# Nanobody mutations at the interface with a Catenovulum UPF0033 protein

Target, a UPF0033 domain-containing protein from Catenovulum (possibly one domain of it): MEIDQFIDAVGLACPMPILKFKQNTKTLATGSIVKVTTSDPDSVNDFNAYSKHKGYRIIDRSVGSNLFEFIIQI

Starting nanobody: QVQLVESGGGLAQAGGSLRLSCAASGRGFREYLFAWFRQPPGKEREFVAAGTTSIFPAYYADSVKGRFTISRDNAKNTVYLQMNSLKPEDTAVYYCAADNLDSNDPSEPDLYWGQGTQVTVSS

This is the structural model for those sequences.
């Protein structure tokens, strides 16, 4: 899996991971693959809802103890 | 582009209430996520609340949960922060902030910011 961008949002309370994701992906081409790491469990619902709203595809999701990872194609 | 102007700050007693307003001008008010931040004296700006959208629920910092309520009036293009049970540690400059969730324009700032309104809570 080629990751075009890694975004570290660990330690950020929702909705800040979404804002950081948006800021860091503004210049990426459509179809780019982005890996996001978060620590707030509310981020799971936020990324699901935001991705649906924007038409992005969540390729993979990993749920650990206070560590959440998303691979998203924009 | 959006411009944000806060109002409603001032002096309050501990246990009192204030309501801050953030008047938004510009296009697309309904498309924006609104948030309140505050900067206590000598400290870094910290998150307080983010407003309800069709996408996200309202979020609050732990220090204000149950005491502060964010709301919006789309007809008036205004966002509110109702602050109840005020404490001296709520003393800060309060800033309204906004992001257009539908825009990916790299020329836009990460957040649009207001100029701030001072809230002072005495014991």
């Amino acid at each position: 899996m080629e990751i075009d961008q890694f975004i570290d949002a660990v330690g950020l309370a929702c909705p800040m991971p979404i804002l950081k994701f948006k800021q860091n992906t503004k210049t990426l081409a459509t179809g780019s693959i982005v890996k996001v790491t978060t620590s707030d469990p509310d981020s799971v619902n936020d990324f699901n809802a935001y991705s649906k709203h924007k038409g992005y595809r969540i390729i993979d999701r990993s749920v650990g103890s206070n560590l959440f990872e998303f691979i998203i194609q924009i | 582009q959006v411009q944000l102007v806060e109002s409603g700050g001032g002096l309050a007693q501990a246990g009192g209430s204030l309501r801050l307003s953030c008047a938004a001008s510009g296009r697309g008010f309904r498309e924006y996520l609104f948030a309140w931040f505050r900067q206590p004296p000598g400290k870094e700006r910290e998150f307080v609340a983010a407003g309800t959208t069709s996408i996200f629920p309202a979020y609050y910092a732990d220090s204000v949960k149950g005491r502060f309520t964010i709301s919006r009036d789309n007809a008036k293009n205004t966002v509110y922060l109702q602050m109840n049970s005020l404490k001296p540690e709520d003393t800060a400059v309060y800033y309204c902030a906004a992001d257009n969730l539908d825009s990916n324009d790299p020329s836009e700032p990460d957040l649009y910011w207001g100029q701030g309104t001072q809230v002072t809570v005495s014991s």

The site is mostly helical. The target presents a nonpolar patch at Cys14, Pro15, Met16, Ile18 and Leu19, along with Asp42, Asp46, Tyr50, His53 and a polar stretch at Lys22, Gln23, Lys26 and Lys54. The nanobody's CDR1, CDR2 and framework cover much of the patch, while CDR3 runs along the lysines.

All structures and binding outcomes here come from prediction, and none is measured. Numbering is sequential along each chain, not by an antibody scheme. Mutations are always in the binder, and each design is compared with its parent, the best design up to that point.

## Binder positions 110 and 59

In comparison to the starting nanobody, the design carrying Asp110→Val shows a predicted gain in affinity. The CDR3 aspartate meets only the target's Gln23, which it hydrogen bonds. Valine gives up that bond but packs against Leu19, Lys22 and Gln23, and nearby CDR3 residues form new hydrogen bonds to the target's Lys26 and Lys54. A compact nonpolar group probably suits the leucine and the carbon stems of its neighbours. This design becomes the parent.

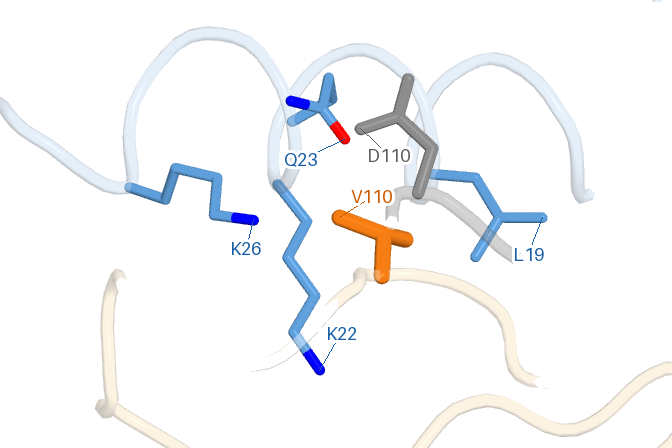
Asp110→Val beside target Leu19, Lys22, Gln23 and Lys26, with the old side chain gray, the new one orange and the target's residues blue. Throughout, dashed lines are the polar contacts of just the one model drawn; the discussion ignores those that don't recur across predictions.

For Tyr59→Thr/Val110→Ile, the model expects binding to fall steeply. Tyr59, in CDR2, spans the target's Cys14, Pro15, Asp42 and Asp46 and hydrogen bonds to Asp46. The shorter threonine bonds to the Cys14 backbone but reaches neither aspartate. Ile110 meanwhile trades target Leu19 for Lys26, so either mutation could be responsible.

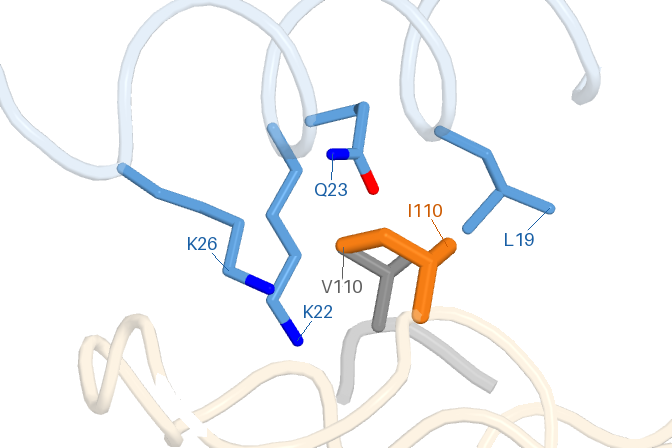
Val110→Ile with target Leu19, Lys22, Gln23 and Lys26.

## CDR2 against the target's Ile18 and Tyr50

Phe56→Pro leaves the binder's predicted hold on the target far looser. The CDR2 phenylalanine lies against the target's Ile18, Asp46 and Tyr50, and with proline the model cannot place the binder reliably. Proline removes the aromatic ring and constrains the backbone, either of which might unseat the loop.

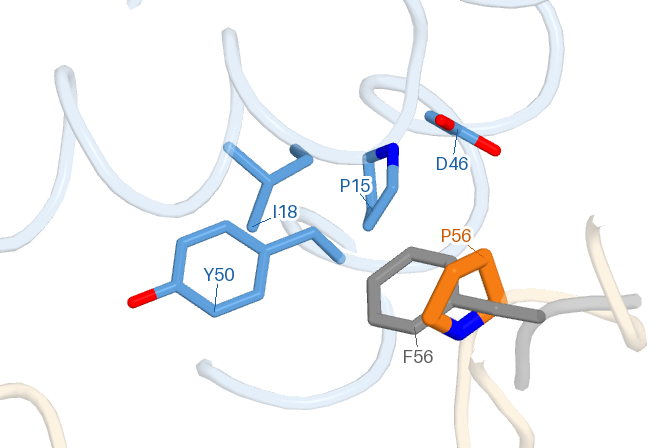
Phe56→Pro with target Pro15, Ile18, Asp46 and Tyr50.

One would expect the Phe56→Asn/Asn104→Trp variant to bind much more weakly than the parent. Again no dependable complex emerges. A small polar group replaces the ring at 56, and a bulky indole replaces the CDR3 asparagine that hydrogen bonds to the target's Lys54. Their effects cannot be separated.

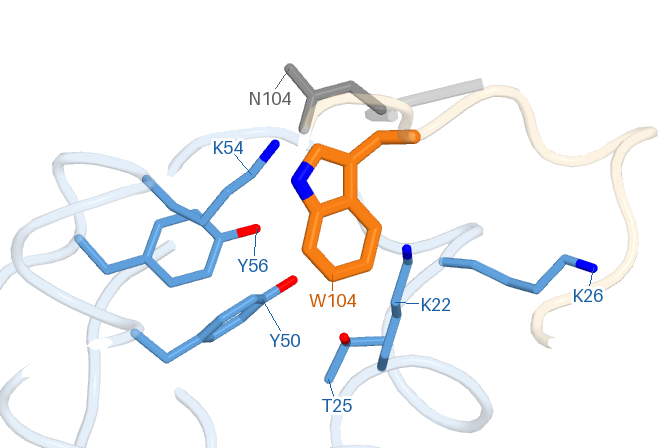
Asn104→Trp with target Lys22, Thr25, Lys26, Tyr50, Lys54 and Tyr56.

What Phe56→Tyr/Leu111→Ile does in the model is reduce binding sharply. Tyrosine keeps the target's Ile18 and Asp46 but loses Tyr50. In CDR3, Leu111 rests on the target's Leu19, whereas isoleucine only grazes it, and Val110 loses that contact too. Both mutations look conservative, which suggests that at least one of these spots demands an exact shape.

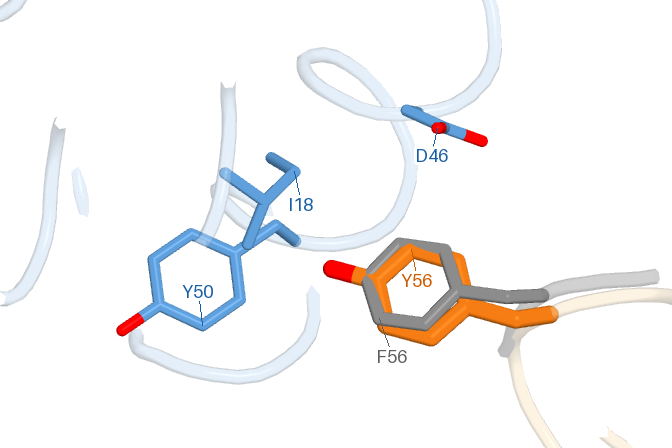
Phe56→Tyr with target Ile18, Asp46 and Tyr50.

## CDR3 and the CDR2 tyrosine

With Pro109→Met, predicted binding comes out far weaker than for the parent. Proline hardly meets the target's Lys26, while methionine packs against both Lys22 and Lys26. However, the binder's Pro106 and Glu108 lose their backbone hydrogen bonds to Lys26, and Val110 leaves target Leu19. The proline's rigid ring may be shaping CDR3 for its neighbours.

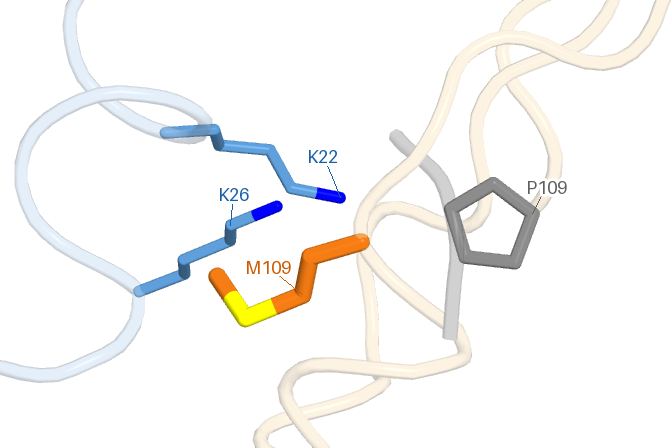
Pro109→Met with target Lys22 and Lys26.

The design carrying Tyr59→Trp/Leu101→Trp shows a large predicted loss of affinity. In the parent, Tyr59 hydrogen bonds to the target's Asp46 and the Leu101 backbone to its Lys54. With two tryptophans the model finds no convincing arrangement. Crowding is plausible, but there are no contacts to confirm it.

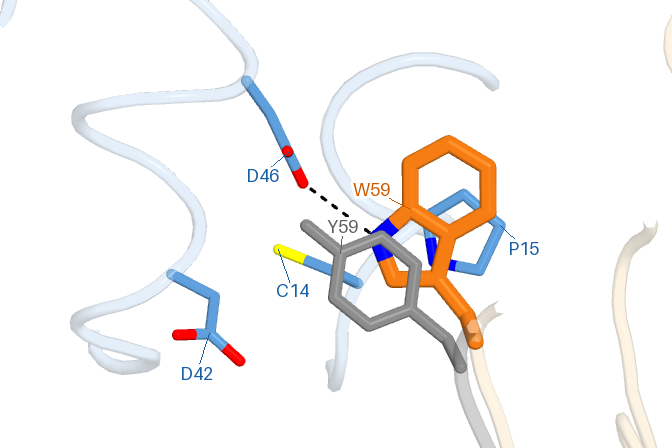
Tyr59→Trp with target Cys14, Pro15, Asp42 and Asp46.

For Val110→Arg, the model expects binding to drop a long way. Of valine's target partners, Leu19, Lys22 and Gln23, arginine retains only Gln23, and the binder's Ser103 and Asn104 lose their hydrogen bonds to Lys54. A long, positive side chain is probably a poor fit between the target's Lys22 and Lys26.

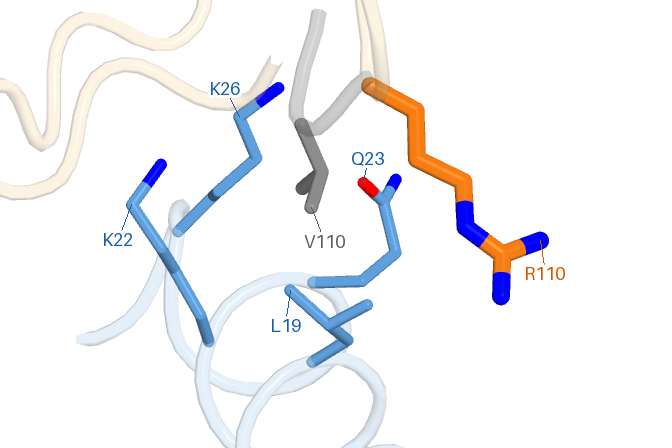
Val110→Arg with target Leu19, Lys22, Gln23 and Lys26.

## CDR1 and CDR3 along the target's Leu19 helix

Leu33→Met/Ser103→Gln tightens the binder's predicted hold. In CDR1, the parent's Leu33 touches only the target's Pro15, and the longer, flexible methionine reaches Leu19 as well. Gln103 merely brushes the target's Lys54. The backbone bonds to that lysine from binder positions 101 to 103 disappear, as does Val110's contact with Leu19. Better cover of the nonpolar patch may outweigh these losses, though neither mutation is tested alone. Both carry forward into the new parent.

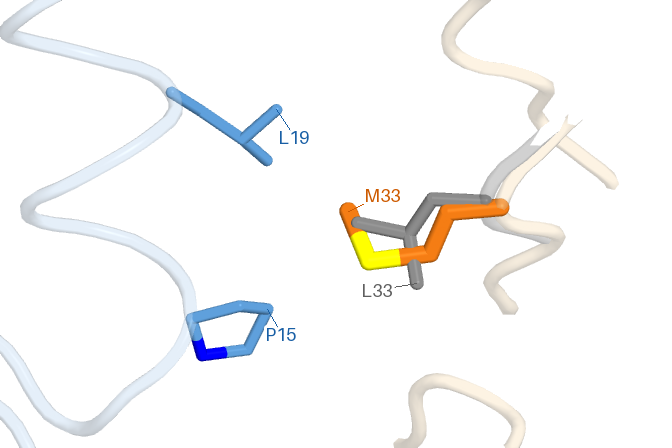
Leu33→Met with target Pro15 and Leu19.

On this parent, one would expect the Pro109→Met variant to bind far more weakly. Proline's glancing contact with the target's Lys26 gives way to no lasting contact at all, and the binder's Ile55 comes off target Tyr50. So large an effect from so marginal a contact again points to loop shape.

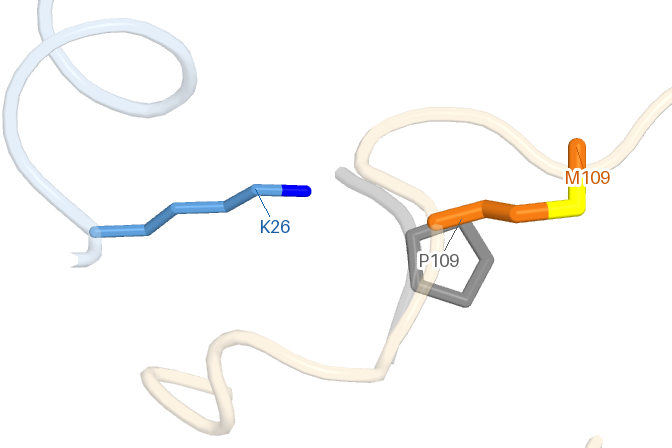
Pro109→Met with target Lys26.

The modelled effect of Val110→Asp is to cut binding heavily. Aspartate forms a salt bridge with the target's Lys26 and still touches Gln23, but gives up valine's packing on Lys22. The binder also loses hydrogen bonds from Pro106 to Lys26 and from Asn104 to Lys54. The charge pair apparently does not repay the disturbed fit.

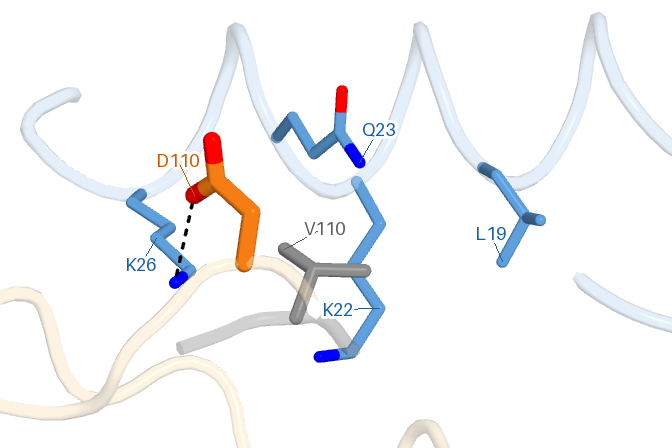
Val110→Asp with target Leu19, Lys22, Gln23 and Lys26.

With Asn104→Asp/Pro109→Met, computed binding comes out weaker than for the parent. Aspartate turns the hydrogen bond to the target's Lys54 into a salt bridge, while methionine, like proline, only skims Lys26. The loss is milder than with Pro109→Met alone, hinting that the acid compensates in part.

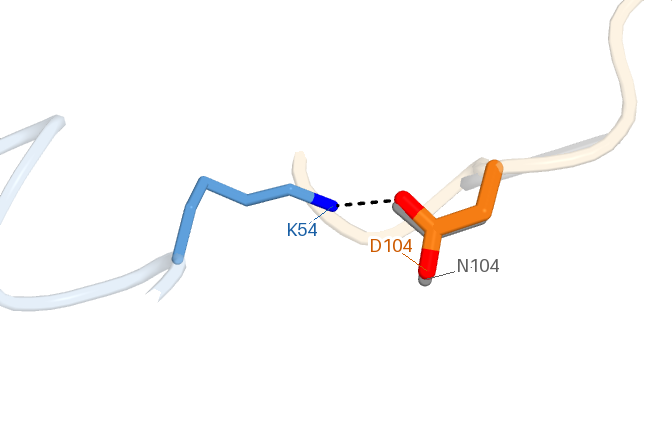
Asn104→Asp with target Lys54.

The design carrying Met33→Leu/Pro109→Met shows a major loss of predicted affinity. Leucine here touches the target's Pro15 and Leu19 just as methionine does, and position 109 stays at the edge of Lys26. The binder's Phe47 loses target Met16, and its Ile55 loses Tyr50. Since Pro109→Met is very costly by itself, this says little about position 33.

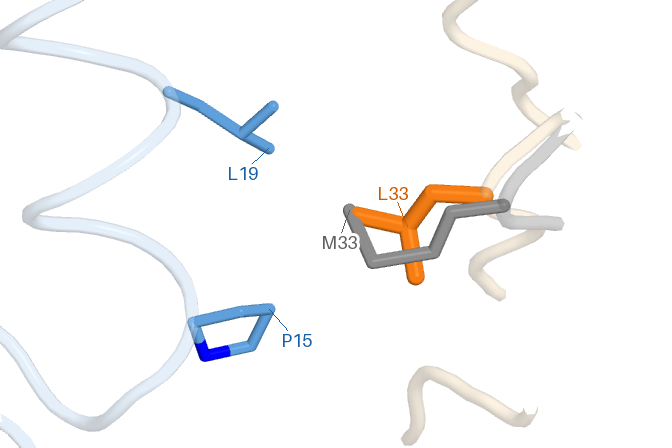
Met33→Leu with target Pro15 and Leu19.

For Asp99→Thr/Pro109→Met, the model expects binding to fall markedly. Threonine keeps the CDR3 aspartate's packing on the target's Leu19 and Lys22 but cannot form its salt bridge to Lys22. Met109 finds no stable partner. Removing the proline could account for the result without any cost from the lost bridge.

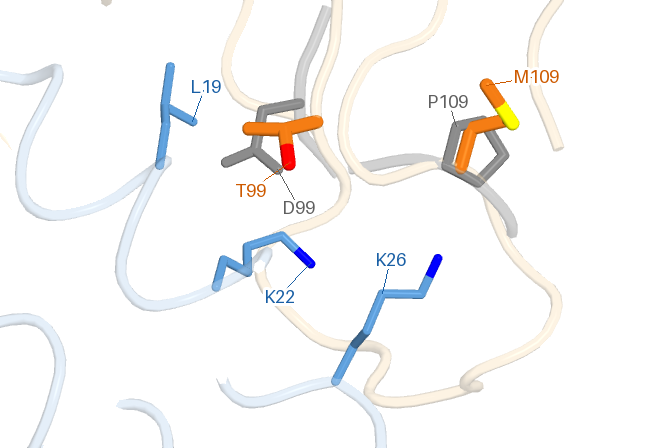
Asp99→Thr/Pro109→Met with target Leu19, Lys22 and Lys26.

## The binder's loops and the target's lysines

Thr52→Gln/Asn104→Asp leaves the predicted hold tighter than the parent's. Position 52, in CDR2, has no persistent target contact with either side chain. Asp104 replaces a neutral hydrogen bond to the target's Lys54 with a salt bridge. That is the likelier source of the gain, although an indirect effect of Gln52 cannot be excluded. This design becomes the parent.

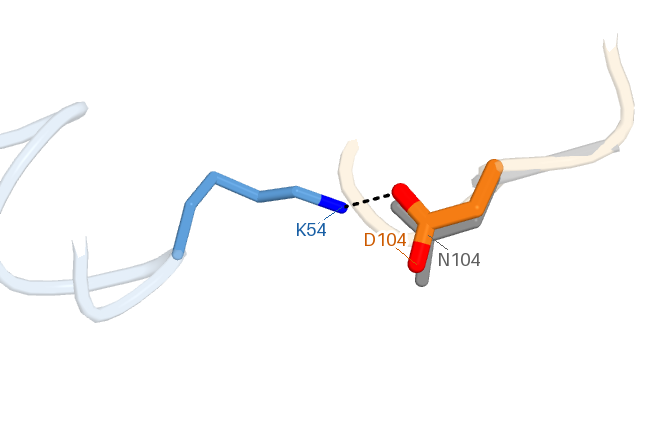
Asn104→Asp with target Lys54.

One would expect the Gln103→Ser/Val110→Asp variant to bind more weakly than the parent. Where glutamine only brushes the target's Lys54, serine makes a backbone hydrogen bond to Lys22. Asp110 bonds to the target's Gln23 and pairs with Lys26, but no longer packs on Lys22. The binder's Leu111 also leaves target Leu19, and Pro106 loses its bond to Lys26. The new polar contacts seem not to cover these losses.

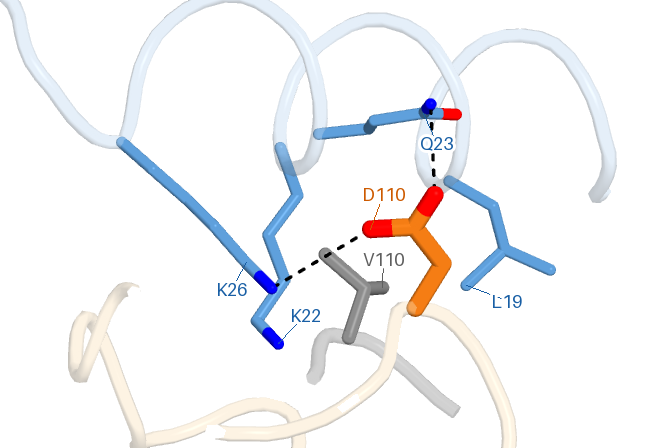
Val110→Asp with target Leu19, Lys22, Gln23 and Lys26.

Asp99→Thr on its own leaves modelled binding about as it was. Threonine still packs on the target's Leu19 and Lys22. The salt bridge from position 99 is gone, but the binder's Asp104 now pairs with Lys22, which may explain the tolerance. The parent keeps Asp99.

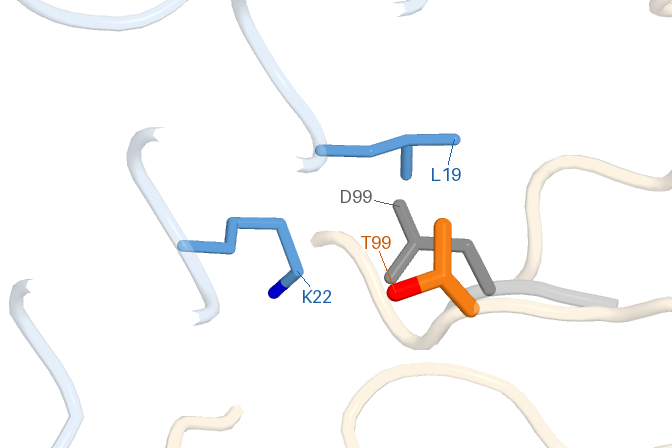
Asp99→Thr with target Leu19 and Lys22.

With Pro109→Met/Val110→Asp, predicted binding comes out much weaker. Methionine scarcely touches the target's Lys26, and aspartate hydrogen bonds to Gln23 while giving up valine's packing on Lys22. The binder's Pro106 and Leu111 lose target Lys26 and Leu19, respectively. Each mutation is unfavorable alone on an earlier parent, so both probably contribute.

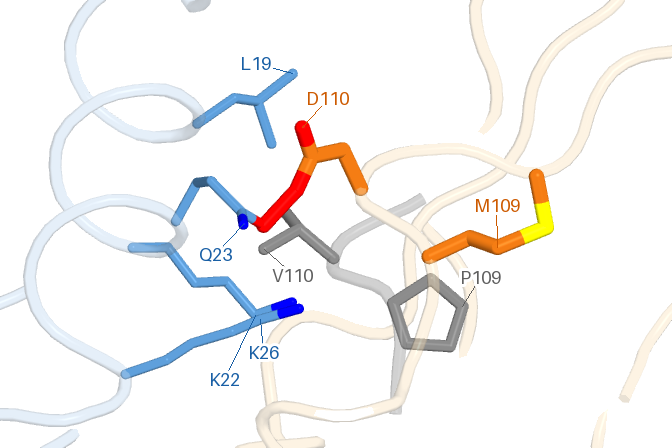
Pro109→Met/Val110→Asp with target Leu19, Lys22, Gln23 and Lys26.

The design carrying Arg30→Ser/Val110→Asp shows a steep predicted loss of affinity. Neither residue at CDR1 position 30 stays in contact with the target. Asp110 again gains a salt bridge to the target's Lys26 and loses Lys22, with the same losses at the binder's Pro106 and Leu111. The aspartate is the likely cause, though Ser30 is not tested separately.

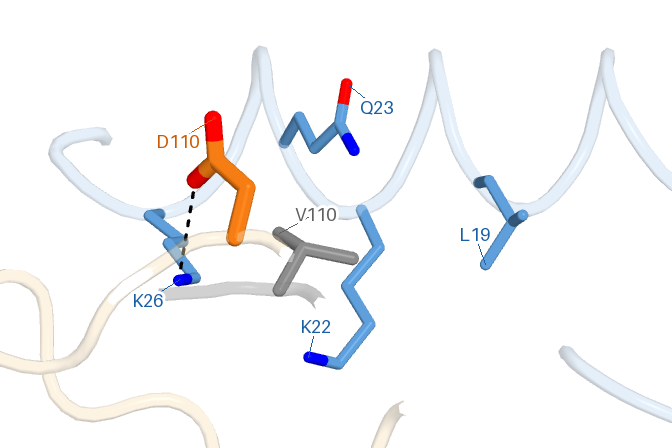
Val110→Asp with target Leu19, Lys22, Gln23 and Lys26.

## The interface as a whole

The best design carries Leu33→Met/Thr52→Gln/Ser103→Gln/Asn104→Asp/Asp110→Val. It is predicted to bind far better than the starting nanobody, and its interface is modelled with confidence.

Final sequence: QVQLVESGGGLAQAGGSLRLSCAASGRGFREYMFAWFRQPPGKEREFVAAGQTSIFPAYYADSVKGRFTISRDNAKNTVYLQMNSLKPEDTAVYYCAADNLDQDDPSEPVLYWGQGTQVTVSS

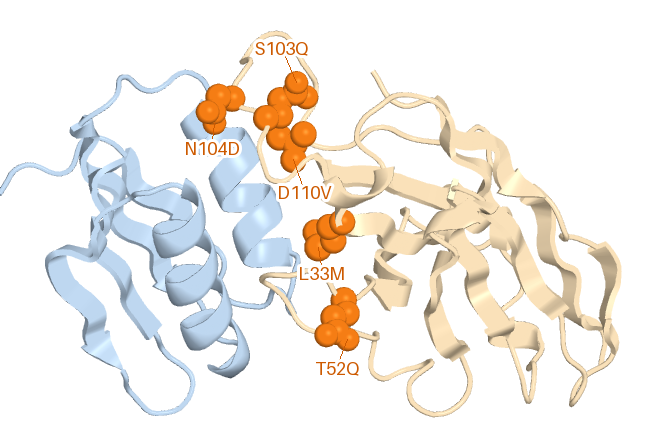
The final complex, with the target pale blue, the binder pale orange and the side chains that differ from the start as orange spheres.

The predictions favor a binder that covers the target's Pro15, Met16 and Leu19 with nonpolar side chains, here Met33, Phe37, Phe47, Ala50 and Leu111. In CDR2 they favor Phe56 against the target's Ile18 and Tyr50, and Tyr59 reaching from Pro15 to Asp46. Every design that replaces either ring is predicted to bind far more weakly, though only Phe56→Pro is tested alone.

In CDR3, the predictions favor proline at 109, probably for loop shape, and a compact nonpolar valine at 110 against the target's Lys22 and Gln23. An acid at 104 facing target Lys54 appears helpful, while position 99 accepts aspartate or threonine. The changes to avoid are aspartate or arginine at 110, methionine at 109, and substitutions for the CDR2 rings. The target's lysines appear to reward a salt bridge only where the surrounding packing survives.